# Nanobody design against damage-inducible protein DinB

The target is damage-inducible protein DinB from Alphaproteobacteria.

Target sequence: MTDMTRMMTHYMAWANRVMMNSVAKLPEAEISKPRQALFGTIAHTFNHILVIEDIFRAHLEGRKHGYTARNTKASPPFAEVRERLGAMDLYYVDLAERLSVEELNETVHFEFVGGGAGAMTRQEILLHLVNHATYHRGFVSDMLFQIPFSADANDLTVFLRDAWPALKH

Starting nanobody, numbered sequentially along the chain: QVQLVQSGGGLVQAGGSLRLSCAASVRIFRLYSIGWYRQAPGKQRELVADIFYGGYTDYADSGKGRFTISRDNAKNTVYLQMNRLKPEDTAVYYCHAILVRRGLREAWGQGTQVTVSS

Folding the sequences together gives this model.
């Protein structure tokens, strides 16, 4: 249980960084180009991942955040998003390395953006973030295909082959 | 506690090459990241090159195509090969590592001066 949550949290950090490193090879104009996509641009899609991670960090820390919507109107420049998401992912990896089984199973109470009570275990929050980031990286992959451009492979099985064995033990 | 011991550096003419070394006190393949930053006088410390777990590399634009980061797991050492050096590469170069096992630990090497004369 703890090892699986730890593994998946490391996967999130690794996959985000692998894809963002590939994206950084593109001209800035491509990264910020409006497209027929859920969040309009590659940069904004990564910023949405960051916003959700930042919201749940506030919930995990028992503090309020300043977000009034989960879908922001604008995105910072990609270089800023990349730096902040890298730091946020490191926070979650550190958290997953420190939490006990008992702490993972403890319920966090919070308010959803837009209202309504939430109650989720820390483990459920971490797995949500992993799942959410993977979901939105899929949209980035589709936008990259349209350029065309291929990011380095970042599927879970690639992580389990290339990175996880060194971290597992 | 991660300890990083740097070697290499020095004075070189423009167009020359240097290789920096950084030996770690822990197995480098277990690190979240290990790499190199540099700081010129009056400037902020900036990334030069980094190895992320899984062996993936990241390069800053300033050294891309001229600098190569590599690692030797048996010697527990990371290297920065710097070719076609320019005067603007003059800086103190720092090895940097992050370990996240049972909590985050960050370490910096002592710094190595690289001076490129025109």
């Amino acid at each position: 249980m703890t090892d699986m949550t730890r593994m998946m949290t490391h996967y999130m950090a690794w996959a985000n960084r692998v894809m963002m490193n590939s994206v950084a090879k593109l001209p800035e104009a491509e990264i910020s180009k409006p497209r027929q996509a859920l969040f309009g641009t590659i940069a904004h899609t990564f910023n949405h991942i960051l916003v959700i991670e930042d919201i749940f960090r506030a919930h995990l820390e028992g503090r309020k955040h300043g977000y009034t919507a989960r879908n922001t109107k604008a995105s910072p420049p990609f270089a800023e998003v990349r730096e902040r998401l890298g730091a946020m992912d490191l926070y979650y990896v550190d958290l997953a390395e420190r939490l006990s089984v008992e702490e993972l199973n403890e319920t966090v109470h919070f308010e959803f953006v837009g209202g309504g009570a939430g109650a989720m275990t820390r483990q459920e929050i971490l797995l949500h973030l992993v799942n959410h980031a993977t979901y939105h990286r899929g949209f980035v992959s589709d936008m990259l295909f349209q350029i065309p451009f291929s990011a380095d492979a970042n599927d879970l099985t690639v992580f389990l082959r290339d990175a996880w064995p060194a971290l597992k033990h | 506690q991660v300890q990083l011991v740097q070697s290499g550096g020095g004075l070189v003419q423009a167009g020359g090459s240097l290789r920096l070394s950084c030996a770690a006190s822990v197995r480098i393949f277990r690190l979240y990241s290990i790499g190199w930053y540099r700081q010129a006088p009056g400037k902020q410390r900036e990334l030069v090159a980094d190895i992320f777990y899984g062996g993936y590399t990241d390069y800053a634009d300033s050294g891309k195509g001229r600098f190569t980061i590599s690692r030797d797991n048996a010697k527990n050492t990371v290297y920065l090969q710097m070719n076609r050096l320019k005067p603007e590469d003059t800086a103190v170069y720092y090895c940097h590592a992050i370990l996240v096992r049972r909590g985050l630990r960050e370490a910096w090497g002592q710094g190595t001066q690289v001076t490129v004369s025109s």

All structures and binding effects here are computed, and none has been measured.

## R102S

Q: The starting nanobody is our first template. What does R102S, in CDR3, do?

A: Computed binding goes down. The binder's Arg102 makes a backbone hydrogen bond to the target's Glu97, whereas serine only grazes that residue. Although binder Val100 gains contact with Glu97, binder Asp58 loses its salt bridge to target Arg17, and binder Arg101 its hydrogen bond to the backbone of target His169. Serine has the same backbone groups as arginine, so a shift in pose may be responsible.

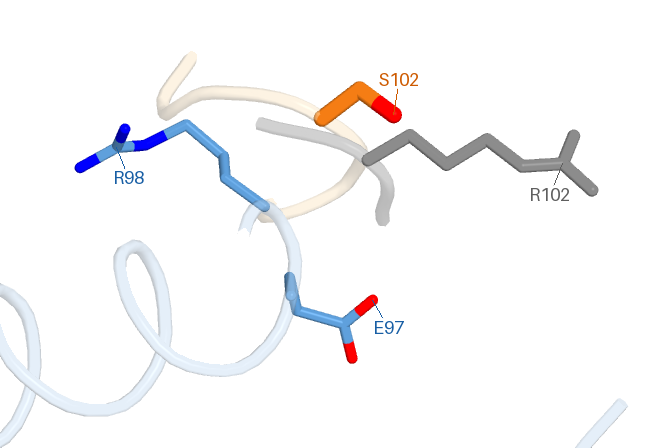
R102S near target Glu97 and Arg98, with the old side chain gray, the new one orange and target residues blue. In every panel, a dashed line is a polar contact in that particular model; the text counts only contacts that most of the models share.

## Y56W

Q: How does the larger ring of Y56W fare in CDR2?

A: This mutant is expected to be a weaker binder. Tyr56 packs against the target's Trp14 and Val18, and tryptophan keeps these while reaching Asp162 and Ala163. Binder Tyr53 also gains packing on target His10, but binder Arg102 loses its hydrogen bond to Glu97. Extra bulk may disturb the fit elsewhere.

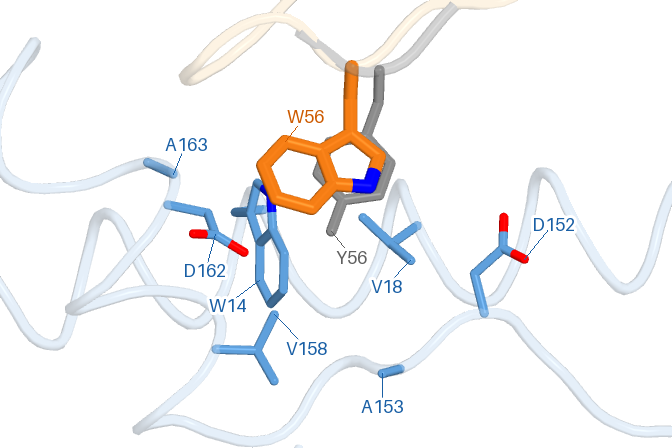
Y56W among target Trp14, Val18, Asp162 and Ala163.

## G103L

Q: What happens when G103L adds a side chain to CDR3?

A: Computed binding is essentially unchanged, and the template stays. Glycine only brushes the target's Asp94, Glu97 and Arg98, and leucine only brushes Asp94. The hydrophobic side chain apparently finds little to bury itself against.

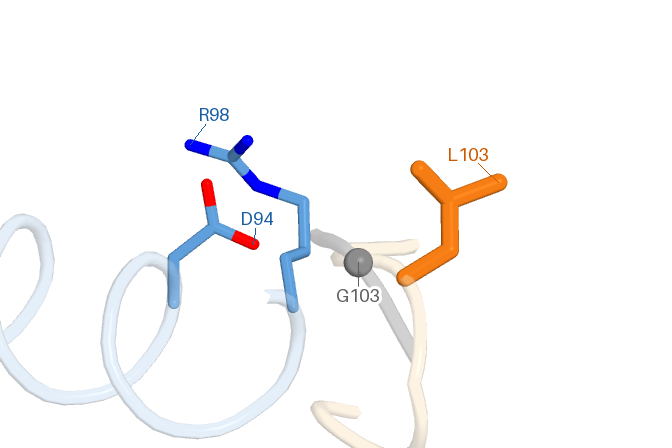
G103L beside target Asp94 and Arg98.

## F52D

Q: And F52D, which exchanges a CDR2 ring for an acid?

A: It is expected to hurt badly. Phe52 lies against the target's Trp14 and Arg17, while the mutant has no reliable modeled placement. Aspartate could in principle pair with arginine, but this spot seems to need a broad nonpolar face.

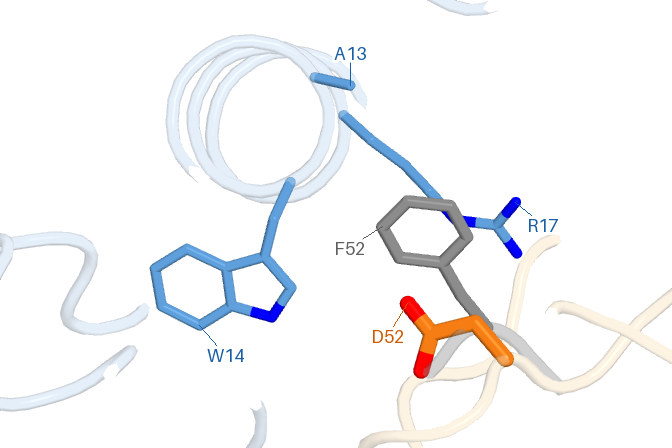
F52D beside target Ala13, Trp14 and Arg17.

## Y32H

Q: What follows from Y32H in CDR1?

A: A weaker binder is expected. Tyr32 covers the target's Leu90 and Val93, but histidine holds only Leu90. Binder Val100 does pick up target His10. The smaller, more polar ring is probably a poorer cover for this hydrophobic patch.

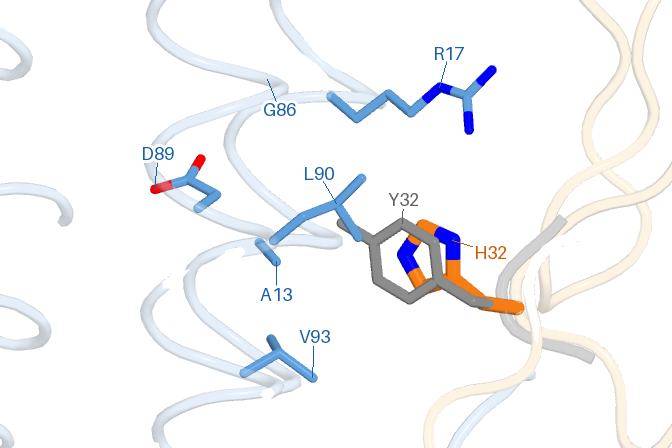
Y32H near target Leu90 and Val93.

## L104Y

Q: What does L104Y do in CDR3?

A: It is expected to hurt. Leucine and tyrosine both pack against the target's Leu90 and Asp94, and both make a backbone hydrogen bond to Asp94. The contacts do not explain the difference.

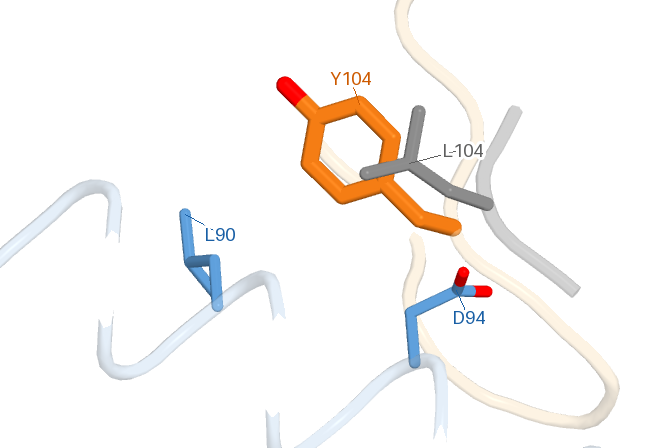
L104Y beside target Leu90 and Asp94.

## Y32R

Q: Back in CDR1, what about Y32R?

A: Computed binding goes down sharply, and the mutant cannot be placed on the target with confidence. Tyrosine's partners, target Leu90 and Val93, are nonpolar and offer nothing to balance a charge. Together with the histidine result, this suggests that the position prefers a large, uncharged ring.

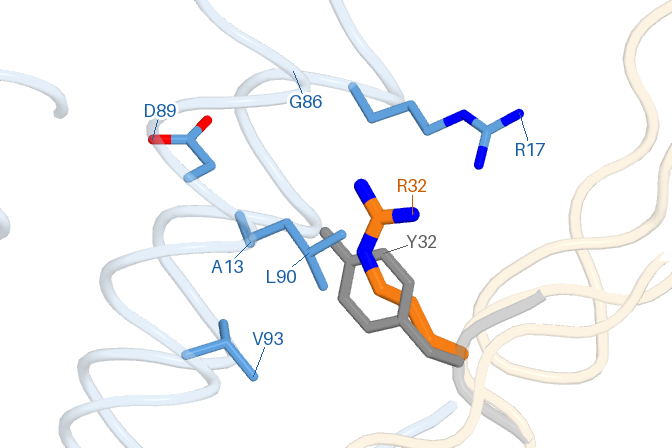
Y32R laid onto the template's pose, near target Arg17, Leu90 and Val93.

## Y56K, R101Y and L104D

Q: How do Y56K in CDR2 and R101Y and L104D in CDR3 perform together?

A: The mutant is expected to be a much weaker binder, and no dependable complex emerges. In the template, Tyr56 packs on target Trp14 and Val18, Arg101 packs on His169 and bonds to its backbone, and Leu104 rests on Leu90 and Asp94. Charges replacing nonpolar packing could be costly, especially an acid beside the target's Asp94, but no single change can be blamed.

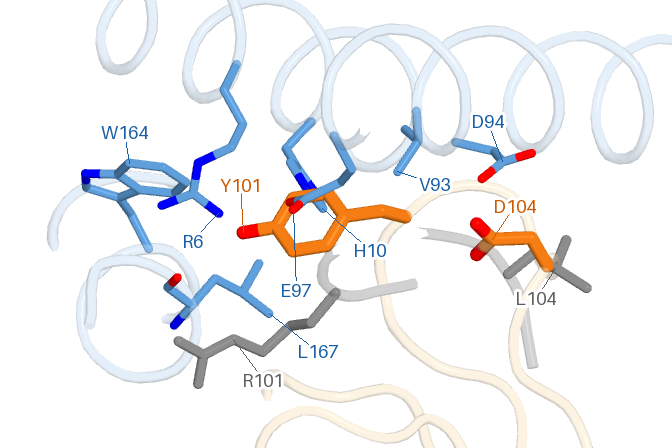
R101Y and L104D laid onto the template's pose, with target His10, Asp94, Glu97 and Leu167.

## F29N, D58L and G103P

Q: What comes of F29N, D58L and G103P, one in each CDR?

A: Computed binding goes far down, with the pose left uncertain. The template's Phe29 packs on target Ala166, its Asp58 touches Asn21 and forms salt bridges with Arg17 and Arg82, and its Gly103 makes little contact. Leucine cannot supply those salt bridges, and proline restricts the backbone. Either could matter, but the three changes are not separated.

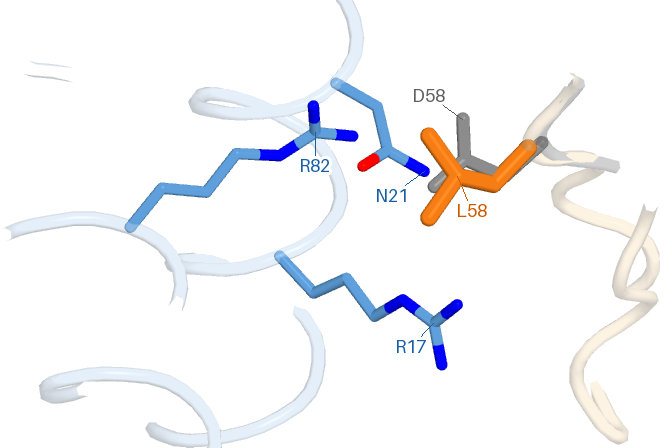
D58L laid onto the template's pose, facing target Arg17, Asn21 and Arg82.

## G54A, R102G and L104V

Q: What is the effect of G54A in CDR2 with R102G and L104V in CDR3?

A: Computed binding goes up, and this mutant becomes the template. Gly54 skims the target's Asp162 and Ala163, while alanine skims Ala166. Gly102 keeps the backbone hydrogen bond to target Glu97, so that bond needs no arginine side chain. Val104 retains leucine's packing on Leu90 and Asp94 and its backbone bond to Asp94. Elsewhere, binder Tyr53 gains packing on target His10, and binder Phe52 loses Trp14. A trimmer CDR3 may settle more easily, but the credit belongs to the set.

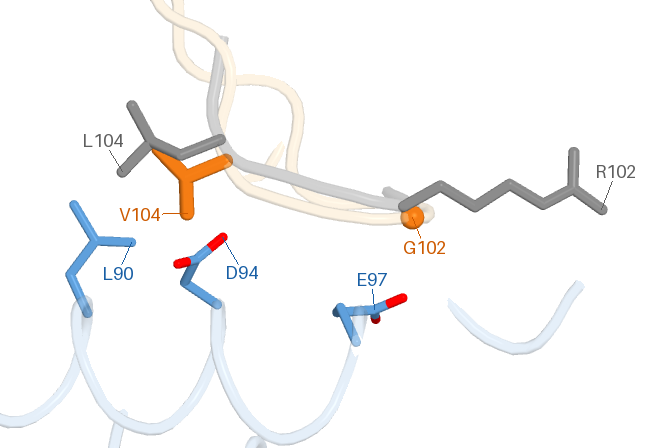
L104V and R102G beside target Leu90, Asp94 and Glu97.

## V104R

Q: On this new template, what does V104R do?

A: It is expected to hurt greatly, and the model finds no convincing arrangement. Valine packs against the target's Leu90 and Asp94, with a backbone bond to the latter. A nearby acid might seem to invite arginine, but the results at this position suggest that it suits a compact aliphatic side chain.

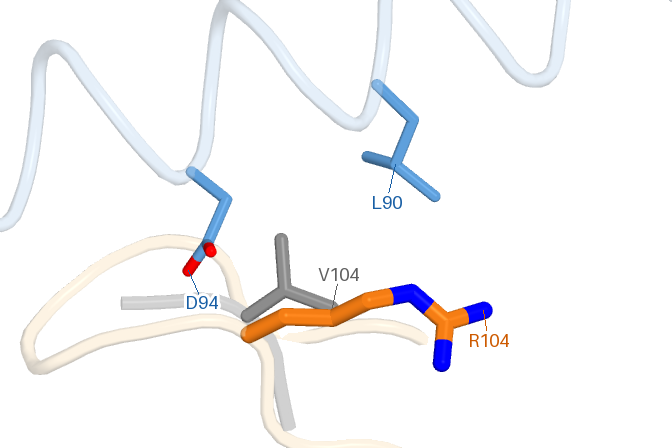
V104R laid onto the template's pose, beside target Leu90 and Asp94.

## D50S

Q: How does D50S, in CDR2, compare?

A: A far weaker binder is expected, with no trustworthy pose. Asp50 forms a salt bridge with the target's Arg17, which neutral serine cannot replace. Since this is the only change, that charge pair looks like an anchor of the interface.

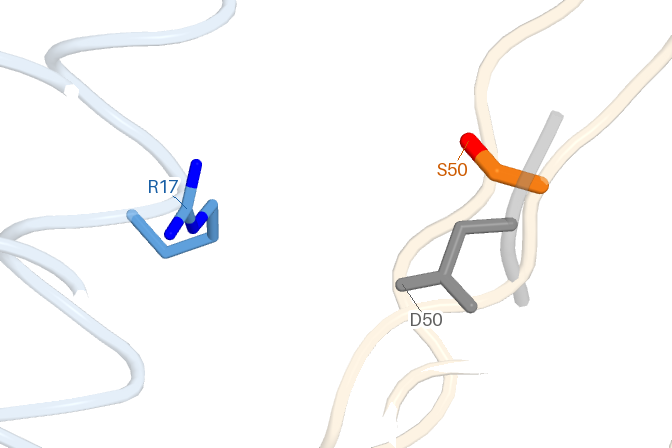
D50S facing target Arg17.

## F29S

Q: What happens when F29S removes a ring from CDR1?

A: The change is expected to help, and it joins the template. Phe29 packs on the target's Ala166, which serine hardly reaches. Binder Tyr32 trades target Val93 for Arg17, and binder Tyr56 gains target Asp152. Binder Tyr53 gives up hydrogen bonding to His10 for a bond to the backbone of Trp14. Removing the ring may let the nanobody reseat itself, though the contacts give no clear cause.

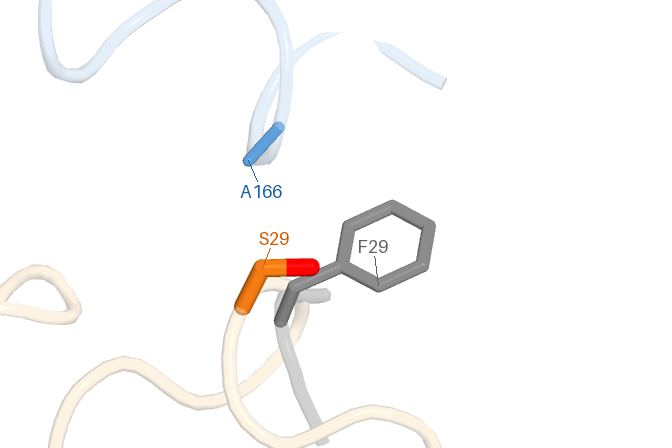
F29S near target Ala166.

## F52Y, Y56K and V100L

Q: What about F52Y and Y56K in CDR2, combined with V100L in CDR3?

A: Computed binding goes down steeply, and the mutant's placement is unresolved. In the template, Phe52 packs on target Arg17 and Asn21, Tyr56 on Trp14, Val18 and Asp152, and Val100 on His10 and Val93. Y56K has now appeared in two mutants with large predicted losses, which casts suspicion on losing that ring, but it is never tested alone.

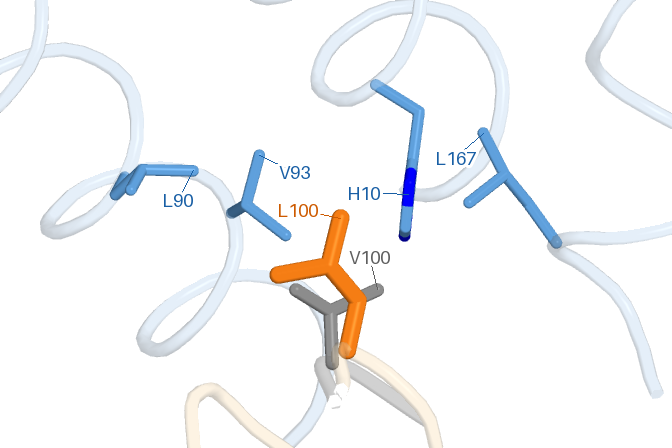
V100L among target His10, Leu90, Val93 and Leu167.

## G55R

Q: What does G55R do in CDR2?

A: This mutant is expected to be a stronger binder, and it becomes the template. Gly55 has no consistent target contact, whereas arginine packs against the target's Asp162 and forms a salt bridge with it. Binder Tyr53 switches from the backbone of Trp14 back to bonding with and packing on His10. Binder Tyr32 loses target Arg17, and binder Phe52 loses Asn21. The gain plausibly comes from adding a charge pair where there was no side chain to sacrifice.

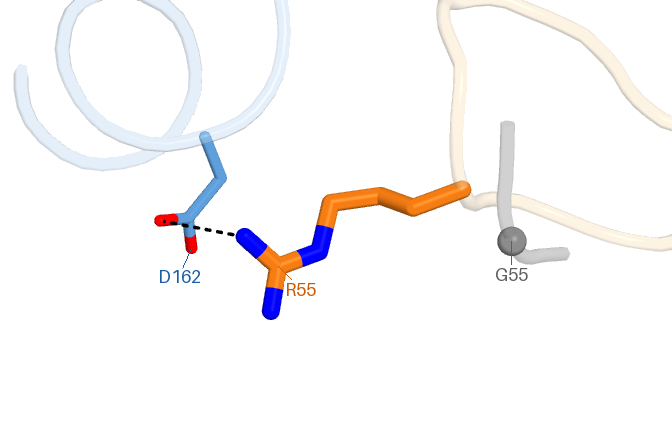
G55R beside target Asp162.

## The resulting design

The best design carries F29S, G54A, G55R, R102G and L104V. It is expected to be a much stronger binder than the starting nanobody, and its interface is modeled with confidence.

Final sequence: QVQLVQSGGGLVQAGGSLRLSCAASVRISRLYSIGWYRQAPGKQRELVADIFYARYTDYADSGKGRFTISRDNAKNTVYLQMNRLKPEDTAVYYCHAILVRGGVREAWGQGTQVTVSS

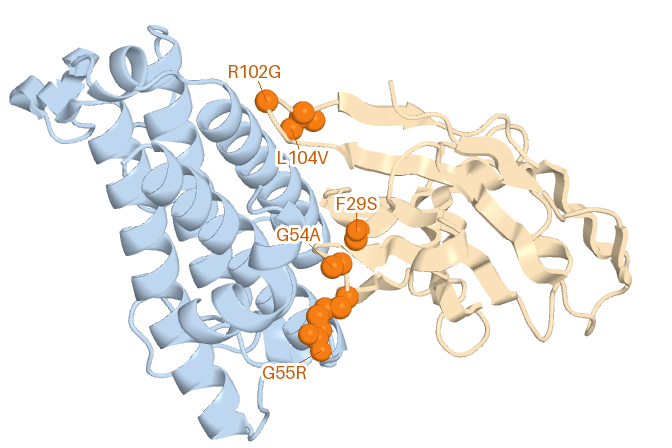
The whole final complex, with the target pale blue, the binder pale orange and side chains that differ from the start as orange spheres.

## What this target wants from a binder

On this largely helical surface, the predictions favor complementary charges in CDR2: Asp50 against target Arg17, and Arg55 against target Asp162. Binder Asp58 also pairs with Arg17 and Arg82, though it is never changed alone.

They also favor aromatic side chains at binder positions 32, 52 and 56. Tyr32 covers target Leu90, Phe52 meets Arg17 and Val18, and Tyr56 lies on Trp14 and Val18. Binder Tyr53, which is never varied, bonds to target His10 and packs against Trp14, Phe159, Ala163 and Leu167. Binder position 29 does better with serine than with a ring.

In CDR3, the favored design holds the target's Asp94 and Glu97 through backbone hydrogen bonds from Val104 and Gly102. Compact aliphatic Val104 and Val100 cover target Leu90 and Val93, while binder Arg101 reaches His169.

The predictions argue against removing the acid at binder position 50, putting aspartate at 52 or arginine at 32 or 104, and using histidine at 32, tryptophan at 56, serine at 102 or tyrosine at 104. They favor a new charge where it gains a partner without displacing existing packing.